# Changing a minibinder against molybdopterin oxidoreductase

The target is a molybdopterin oxidoreductase from Actinomycetota, or possibly one domain of it.

Target sequence: MHLAHYLGLLHRSQNDLADAFRAVRLGHPREPDLYGVCERLAAQCRDQARRLEPFLRRYGPSAPEEPERMHGTLFSGARRGALGLLRDLHDLYLLATECEVSWALIGHAAKGARDEELLDLVRHCGQETAVHLLWLRSRMRQAAPQALVVQAW

Starting minibinder: MKKIVKKFDKELEKAAKKMKKSDSIEEAYEEFRRIVSIFFAEEFEGLSDNGSPEELKKFDKIFDELFDEFIKLFFSAFLR

Computed backbone of the complex, before any changes:
Amino acid sequence: MHLAHYLGLLHRSQNDLADAFRAVRLGHPREPDLYGVCERLAAQCRDQARRLEPFLRRYGPSAPEEPERMHGTLFSGARRGALGLLRDLHDLYLLATECEVSWALIGHAAKGARDEELLDLVRHCGQETAVHLLWLRSRMRQAAPQALVVQAW
Amino acid sequence: MKKIVKKFDKELEKAAKKMKKSDSIEEAYEEFRRIVSIFFAEEFEGLSDNGSPEELKKFDKIFDELFDEFIKLFFSAFLR
């Protein structure tokens, strides 16, 4: 069933995003605000992936061994400096946007399947993902003047 | 929310005075930007624990407006 495959892609994407949040936290030690927030958001991504697992079983009795990736390697490690941080935050935003789109599409599928348990998960995880995007967008705005203007001159 | 905005406005005014008197605009920006980012992260985590999505959106909008005021002060001092 194509829904099971798409749930599997989202499960992987949420784990990838969790890893990326933690890598960005570790790669930018001069930004103490990242410590708590990136860990919190990473933990939420891992919990979302965990909560998807019953639905992977519900809609697909066999997990695909190698589901098609939604994207290539967007994030391959933290960068350095003010521009590096801005680019890392941008990569996190793109990964989180992919997750947000996937949750929205799964929500429409859950309505069609009349699966209220999956709909409840989508609402919870969709709200968390919207919060991830909100923080990332604001944090990029905070980082941009130094990275793009002050440091460039 | 009113208490948070008042606290942020106080810090912004104090930082603006320092920035106008400082010859090192980059140091002044980095000092205040770090304080602002810590403030945002602390309020964000608190609202994520105890607030609604609507409260987070409202905070983000207020913070964005306050940060825009900070940026105007910074670039005014930087482009002097």

Every structure and effect described here comes from computer prediction, not from measurement.

## The face of the binder's second and third helices

Q: In the binder's second helix, Glu26 rests against target Val150, while Arg33 forms a salt bridge with target Glu31, touches Gln142 and lies near the like-charged Arg139. What do E26F and R33V do together?

A: The modelled interface deteriorates sharply, leaving no reliable pose. Valine cannot make the salt bridge, which may matter, but either change could be responsible.

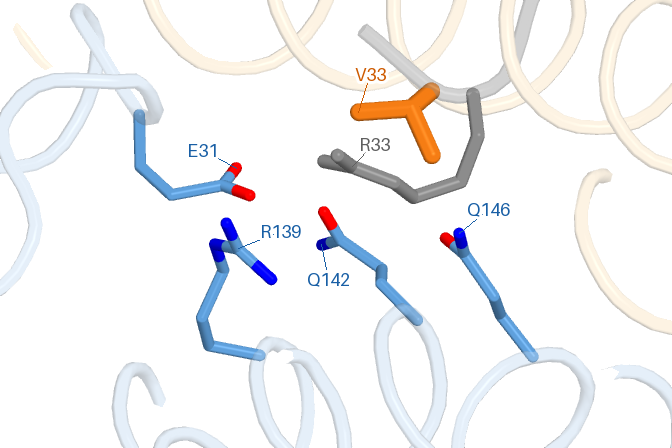
R33V overlaid on the earlier pose near target Glu31, Arg139, Gln142 and Gln146, with the old side chain gray, the new one orange and target residues blue. Each close-up shows one of several predicted models, with close polar atoms joined by dashes; the text goes by what most predictions agree on, which may be fewer bonds.

Q: Phe63 and Phe67, on the binder's third helix, both lie against target Gln142. How does a design with F63H and F67Y fare?

A: It is expected to be a much weaker binder, and its placement is uncertain. Both replacements keep a ring but add polarity, which suggests that at least one position needs a nonpolar surface.

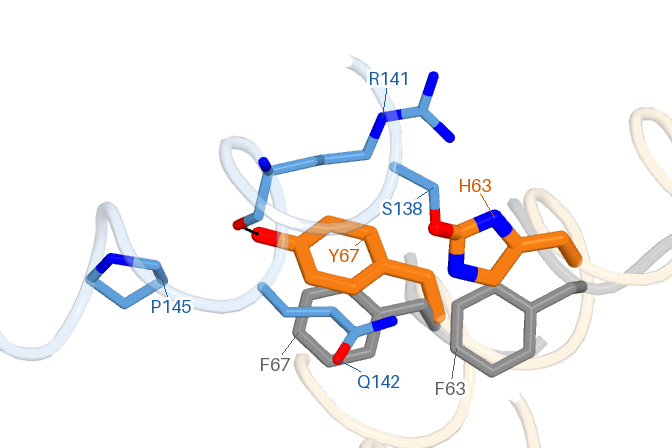
F63H and F67Y with target Ser138, Arg141, Gln142 and Pro145.

Q: Binder Ser48, in the second helix, only grazes target Arg40 and Val131, and binder Leu56, in the third, sits against Val131. What follows from S48R with L56M?

A: The modelled interface deteriorates, with no dependable pose. The new arginine might repel target Arg40, or flexible methionine might fit less snugly than leucine.

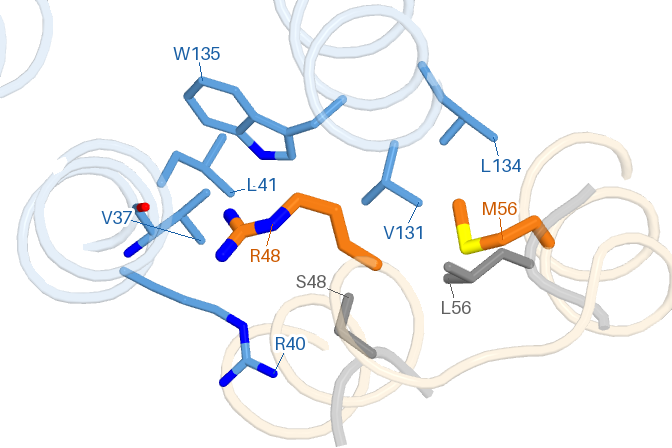
S48R and L56M overlaid on the earlier pose, with target Val37, Arg40, Leu41, Val131, Leu134 and Trp135.

Q: The binder's second-helix Arg34 leans on target Pro32, and its Phe67 meets target Gln142. What happens with R34V and F67D?

A: A far weaker binder is expected, and the prediction settles on no convincing arrangement. Swapping a large nonpolar ring for a small charged group is probably costly, though the shorter side chain at 34 may contribute.

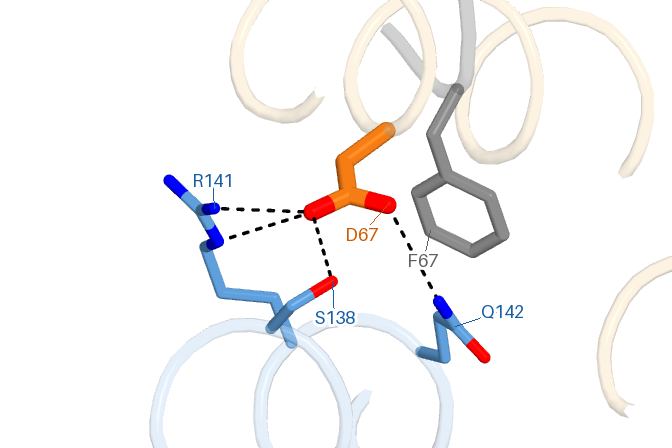
F67D with target Ser138, Arg141 and Gln142.

## Around target Trp135 and Arg40

Q: In the second helix, binder Phe40 lies against target Trp135 and Ser138, and binder Asp49 forms a salt bridge with target Arg40. What is the effect of F40Y and D49H?

A: The modelled interface improves greatly, and this design becomes the running best. Tyr40 keeps the old contacts, reaches target Gln142 and hydrogen-bonds to Ser138. His49 hardly meets target Arg40, but binder Glu45 takes over the salt bridge. Elsewhere, binder Tyr29 loses touch with target Pro145, and binder Glu30 comes near the like-charged target Glu31.

Tyrosine plausibly suits this partly polar patch by adding a hydroxyl without giving up the ring. Because the changes arrive together, neither can claim the gain alone.

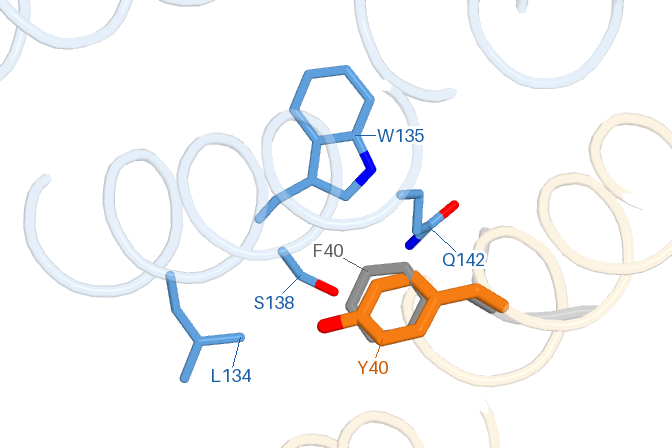
F40Y with target Leu134, Trp135, Ser138 and Gln142.

## Along the binder's second helix and its neighbors

Q: Binder Tyr29 now contacts target Gln146 and Val150. What does Y29E do to the running best?

A: The modelled interface deteriorates badly, and no trustworthy pose remains. Glutamate probably cannot replace the broad ring surface, and its charge is a poor match for a valine.

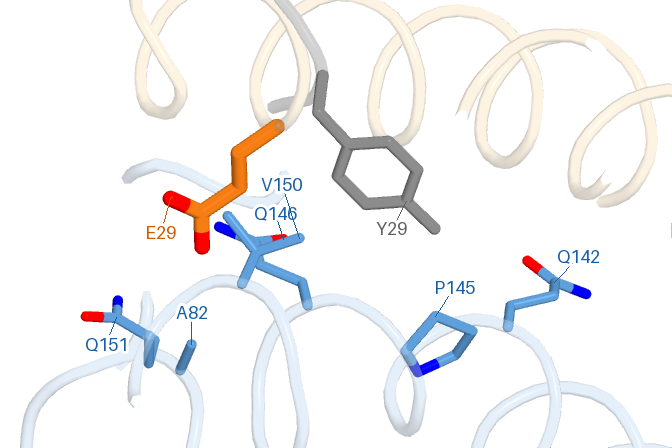
Y29E overlaid on the earlier pose, with target Ala82, Gln142, Pro145, Gln146, Val150 and Gln151.

Q: Binder Ala41 sits against target Asp33. How does A41K turn out?

A: This design is expected to be a much weaker binder. Lys41 touches target Asp33 and Val37 but makes no salt bridge. Binder Phe44 loses its contact with Val37, and binder Ser48 loses a hydrogen bond it had been making to target Arg40. The long side chain appears to crowd a close-fitting spot and displace its neighbors.

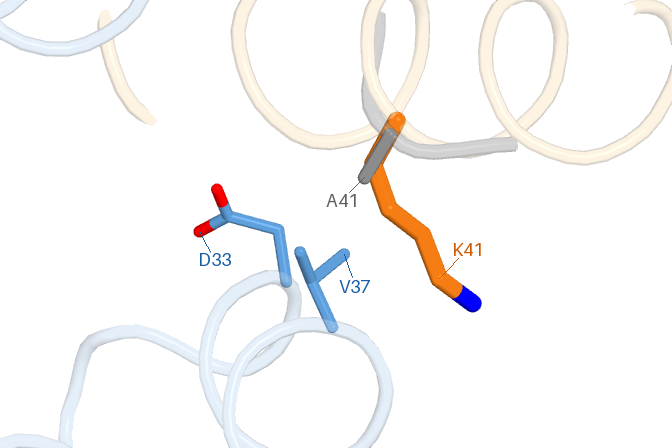
A41K with target Asp33 and Val37.

Q: In the running best, binder Arg33 pairs with target Glu31 and hydrogen-bonds to Gln146, still near Arg139, while binder Phe63 touches target Gln142. What comes of R33Y plus F63E?

A: There is a large deterioration in the modelled interface, and the binder's position becomes uncertain. The design gives up both the charge facing Glu31 and a nonpolar ring, and either loss could explain the result.

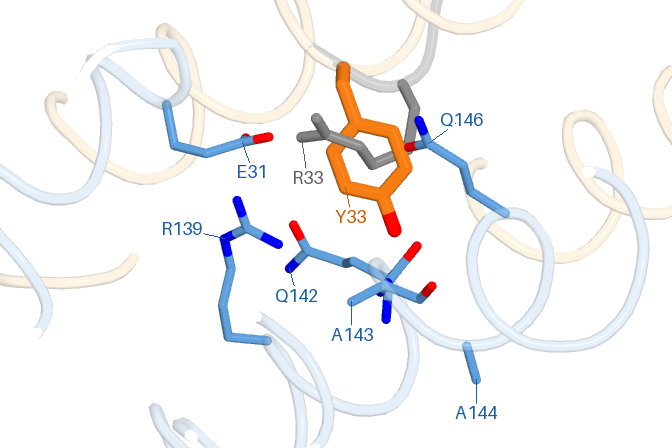
R33Y overlaid on the earlier pose, with target Glu31, Arg139, Gln142, Ala143, Ala144 and Gln146.

Q: R33W replaces that same partner of target Glu31, and F67K replaces the binder's other ring against target Gln142. How does this pair do?

A: The expectation is a far weaker binder, with no reliable pose. Tryptophan offers bulk but no salt bridge, and lysine puts a charge where a ring used to fit. Their separate effects are unknown.

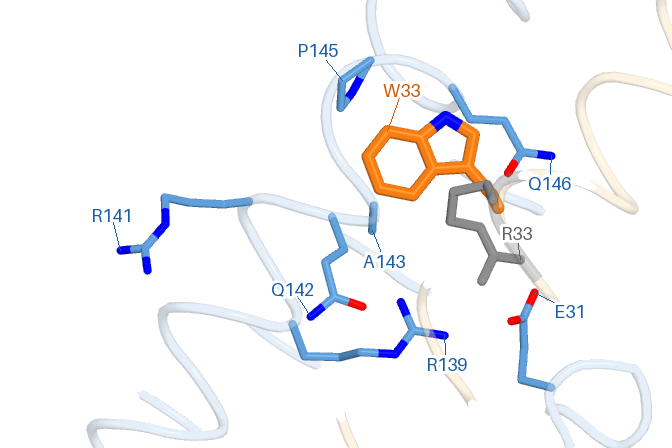
R33W overlaid on the earlier pose, with target Glu31, Arg139, Arg141, Gln142, Ala143, Pro145 and Gln146.

Q: What about R33P alone, replacing the binder arginine that links to target Glu31 and Gln146?

A: The modelled interface deteriorates severely, with no clear placement. Every replacement tried here removes the positive charge, consistent with a need for the Glu31 salt bridge. However, proline also disrupts helices, so even this single change does not isolate the role of charge.

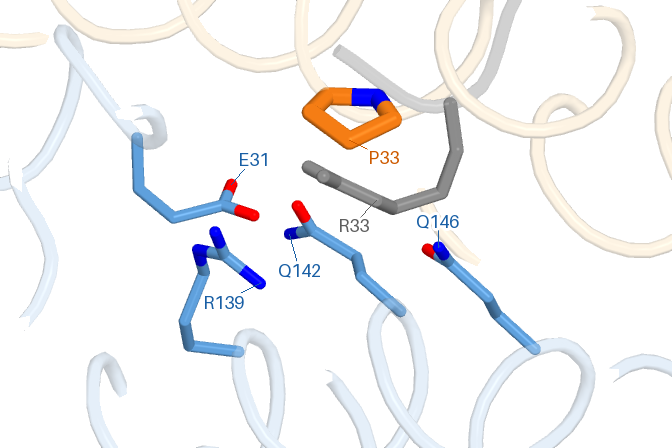
R33P overlaid on the earlier pose, with target Glu31, Arg139, Gln142 and Gln146.

Q: Binder Ile38 rests on target Pro32, and Leu79, at the end of the binder's third helix, touches target Trp153. What do I38L and L79I bring?

A: The modelled interface is essentially unchanged, so the running best stays. Leu38 keeps Pro32 and adds target Asp33, which binder Ser37 now also touches, and Ile79 still meets Trp153. These positions seem to tolerate similar nonpolar side chains, and extra contacts need not mean a gain.

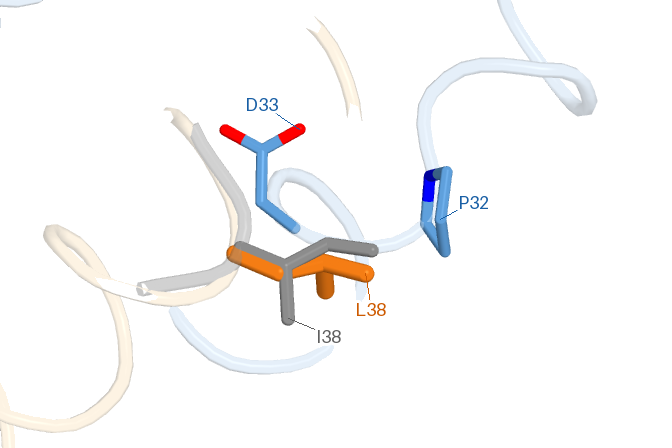
I38L with target Pro32 and Asp33.

Q: Back at binder Ala41, which lies against target Asp33, what does A41R do?

A: It is expected to make a much weaker binder, and no credible pose emerges. As with lysine, the likely problem is space: an opposite charge nearby is little help if the side chain cannot fit.

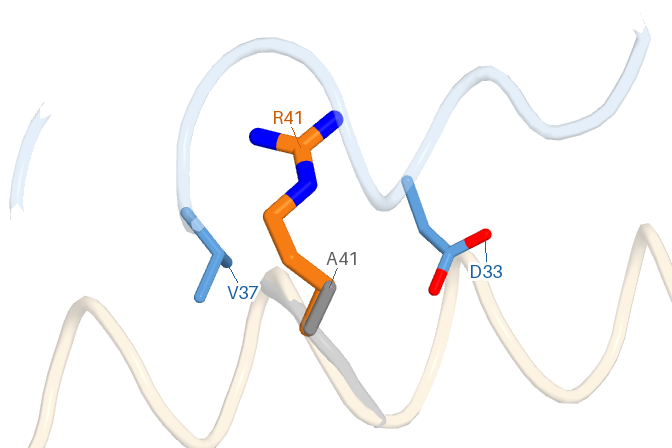
A41R with target Asp33 and Val37.

Q: Y29F removes the hydroxyl from binder Tyr29, which contacts target Gln146 and Val150. What is the result?

A: The modelled interface improves, making this the new running best. Phe29 holds both contacts and also reaches target Pro145. Taken with the glutamate result, this suggests that the ring is the useful part and that the patch prefers it without a polar tip.

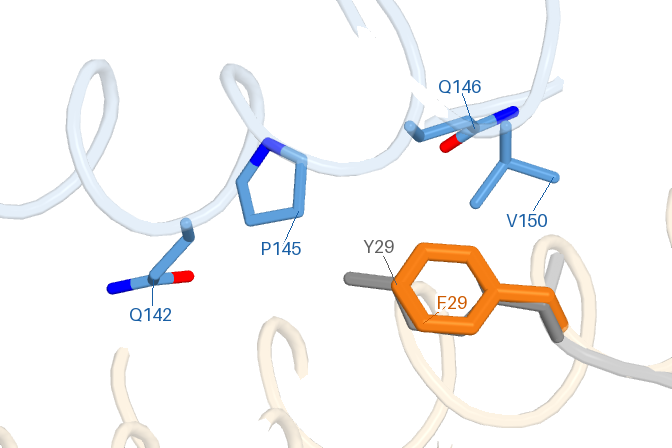
Y29F with target Gln142, Pro145, Gln146 and Val150.

Q: Binder Ala28, in the second helix, has no lasting contact with the target. Does A28G matter?

A: Yes, the modelled interface deteriorates heavily, and the binder adopts a different pose. Gly28 makes no lasting contact either, so its contacts do not explain this. Glycine may destabilize the helix that carries much of the interface.

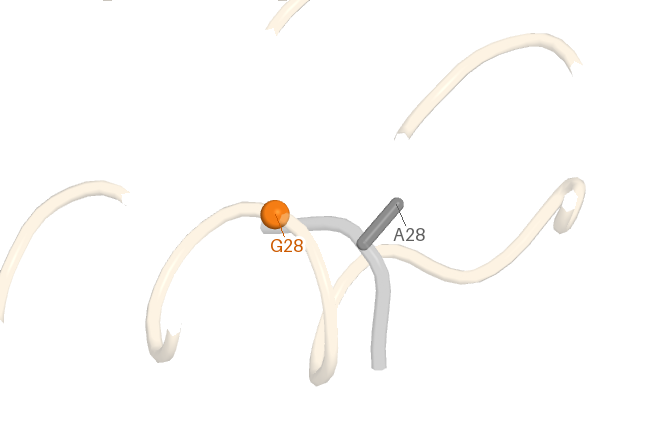
A28G with the old binder overlaid on the new pose and no target residue near enough to draw.

Q: Binder Phe29 lies against target Pro145, Gln146 and Val150, and binder Ser37 hydrogen-bonds to target Gln142. How do F29W and S37K play out?

A: A much weaker binder is expected. The pose shifts, with Trp29 landing on target Trp135 and Ser138, and Lys37 finding no steady partner. Binder Glu26 leaves target Val150, and binder Glu30 moves away from target Gln146 and Glu31. Either larger side chain may be too big for the original fit, and the lost hydrogen bond may add to the cost.

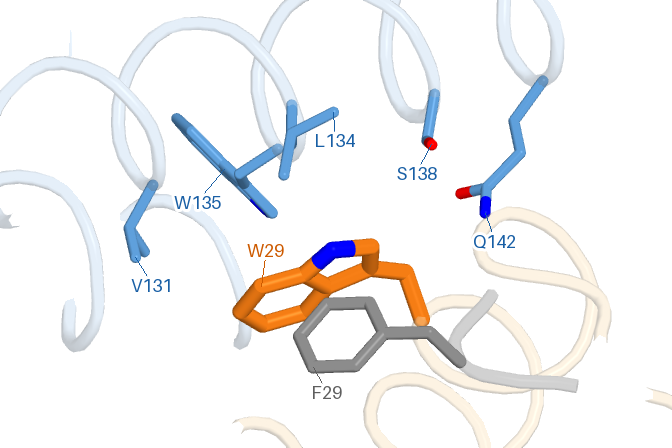
F29W with the old binder overlaid on the new pose, showing target Val131, Leu134, Trp135, Ser138 and Gln142.

## The third helix near target Pro145 and Val149

Q: Glu11, in the binder's first helix, has no regular target contact, while Phe75, in the third, touches target Val149, Val150 and Trp153. What happens with E11I and F75Y?

A: This design is expected to be a stronger binder and takes over as the running best. Neither Ile11 nor Tyr75 contacts the target consistently. Binder Phe29 also loses target Pro145, binder Arg33 loses target Gln142, and binder Glu30 is no longer near target Glu31. Easing that repulsion could help, but the contacts give no clear explanation, and the gain cannot be assigned to either change.

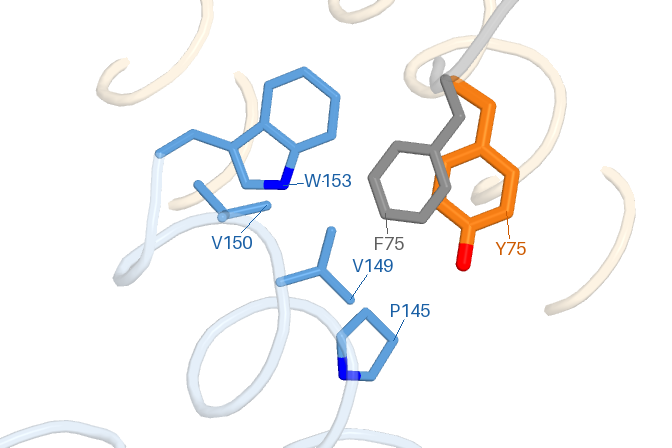
F75Y with target Pro145, Val149, Val150 and Trp153.

Q: In the third helix, binder Ile71 touches target Pro145, and binder Lys72 has no steady partner on the target. What do I71V and K72A do?

A: The modelled interface stays about the same, and the changes are not kept. Val71 still reaches Pro145, Ala72 stays clear of the target, and binder Phe78 gains a contact with target Trp153. A slightly smaller nonpolar residue seems sufficient at 71.

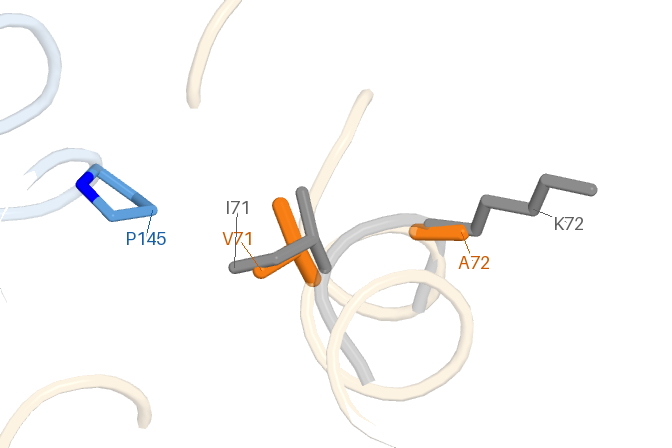
I71V and K72A with target Pro145.

## What the target wants from a binder

The best design overall carries E11I, Y29F, F40Y, D49H and F75Y. Its interface is predicted with confidence, and it is expected to be a much stronger binder than the starting design.

Final sequence: MKKIVKKFDKILEKAAKKMKKSDSIEEAFEEFRRIVSIFYAEEFEGLSHNGSPEELKKFDKIFDELFDEFIKLFYSAFLR

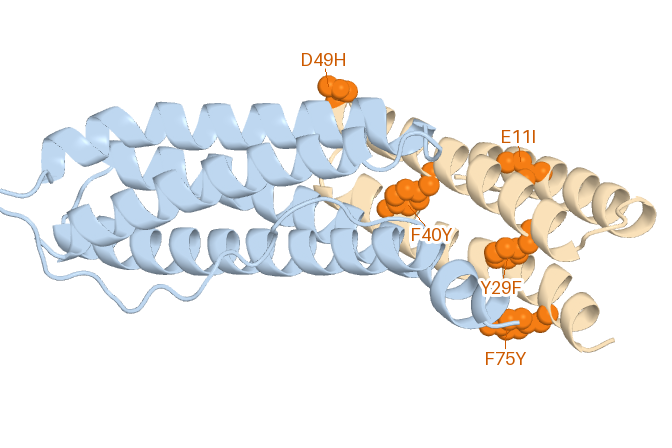
The whole final complex, with the target pale blue, the binder pale orange and the side chains that differ from the start as orange spheres.

The predictions favor a row of aromatic side chains on the binder's second and third helices. Position 29 does best with phenylalanine, against target Gln146. The best design has tyrosine at 40, against target Trp135, Ser138 and Gln142, although it was only tried alongside His49 and its hydrogen bond is absent from the final model. Phenylalanines at 63 and 67 appear worth keeping beside target Gln142, on evidence from paired changes. Binder Phe44, never varied, covers target Val37, Val131 and Trp135, and aliphatic residues at 38, 56 and 71 meet target Pro32, Val131 and Pro145, respectively.

Polar contacts surround this packing. The predictions favor keeping binder Arg33 opposite target Glu31, and retain binder Ser37 as a hydrogen-bond partner for target Gln142. Binder Glu45 pairs with target Arg40, and binder Asp60 and Asp64 with target Arg141, though these acids were never changed.

The models argue against long, charged side chains in place of binder Ala41, glutamate at 29, and glycine at 28 or proline at 33 within the second helix. More tentatively, they discourage polar or charged replacements at 63 and 67, and added bulk at 29 and 37 together.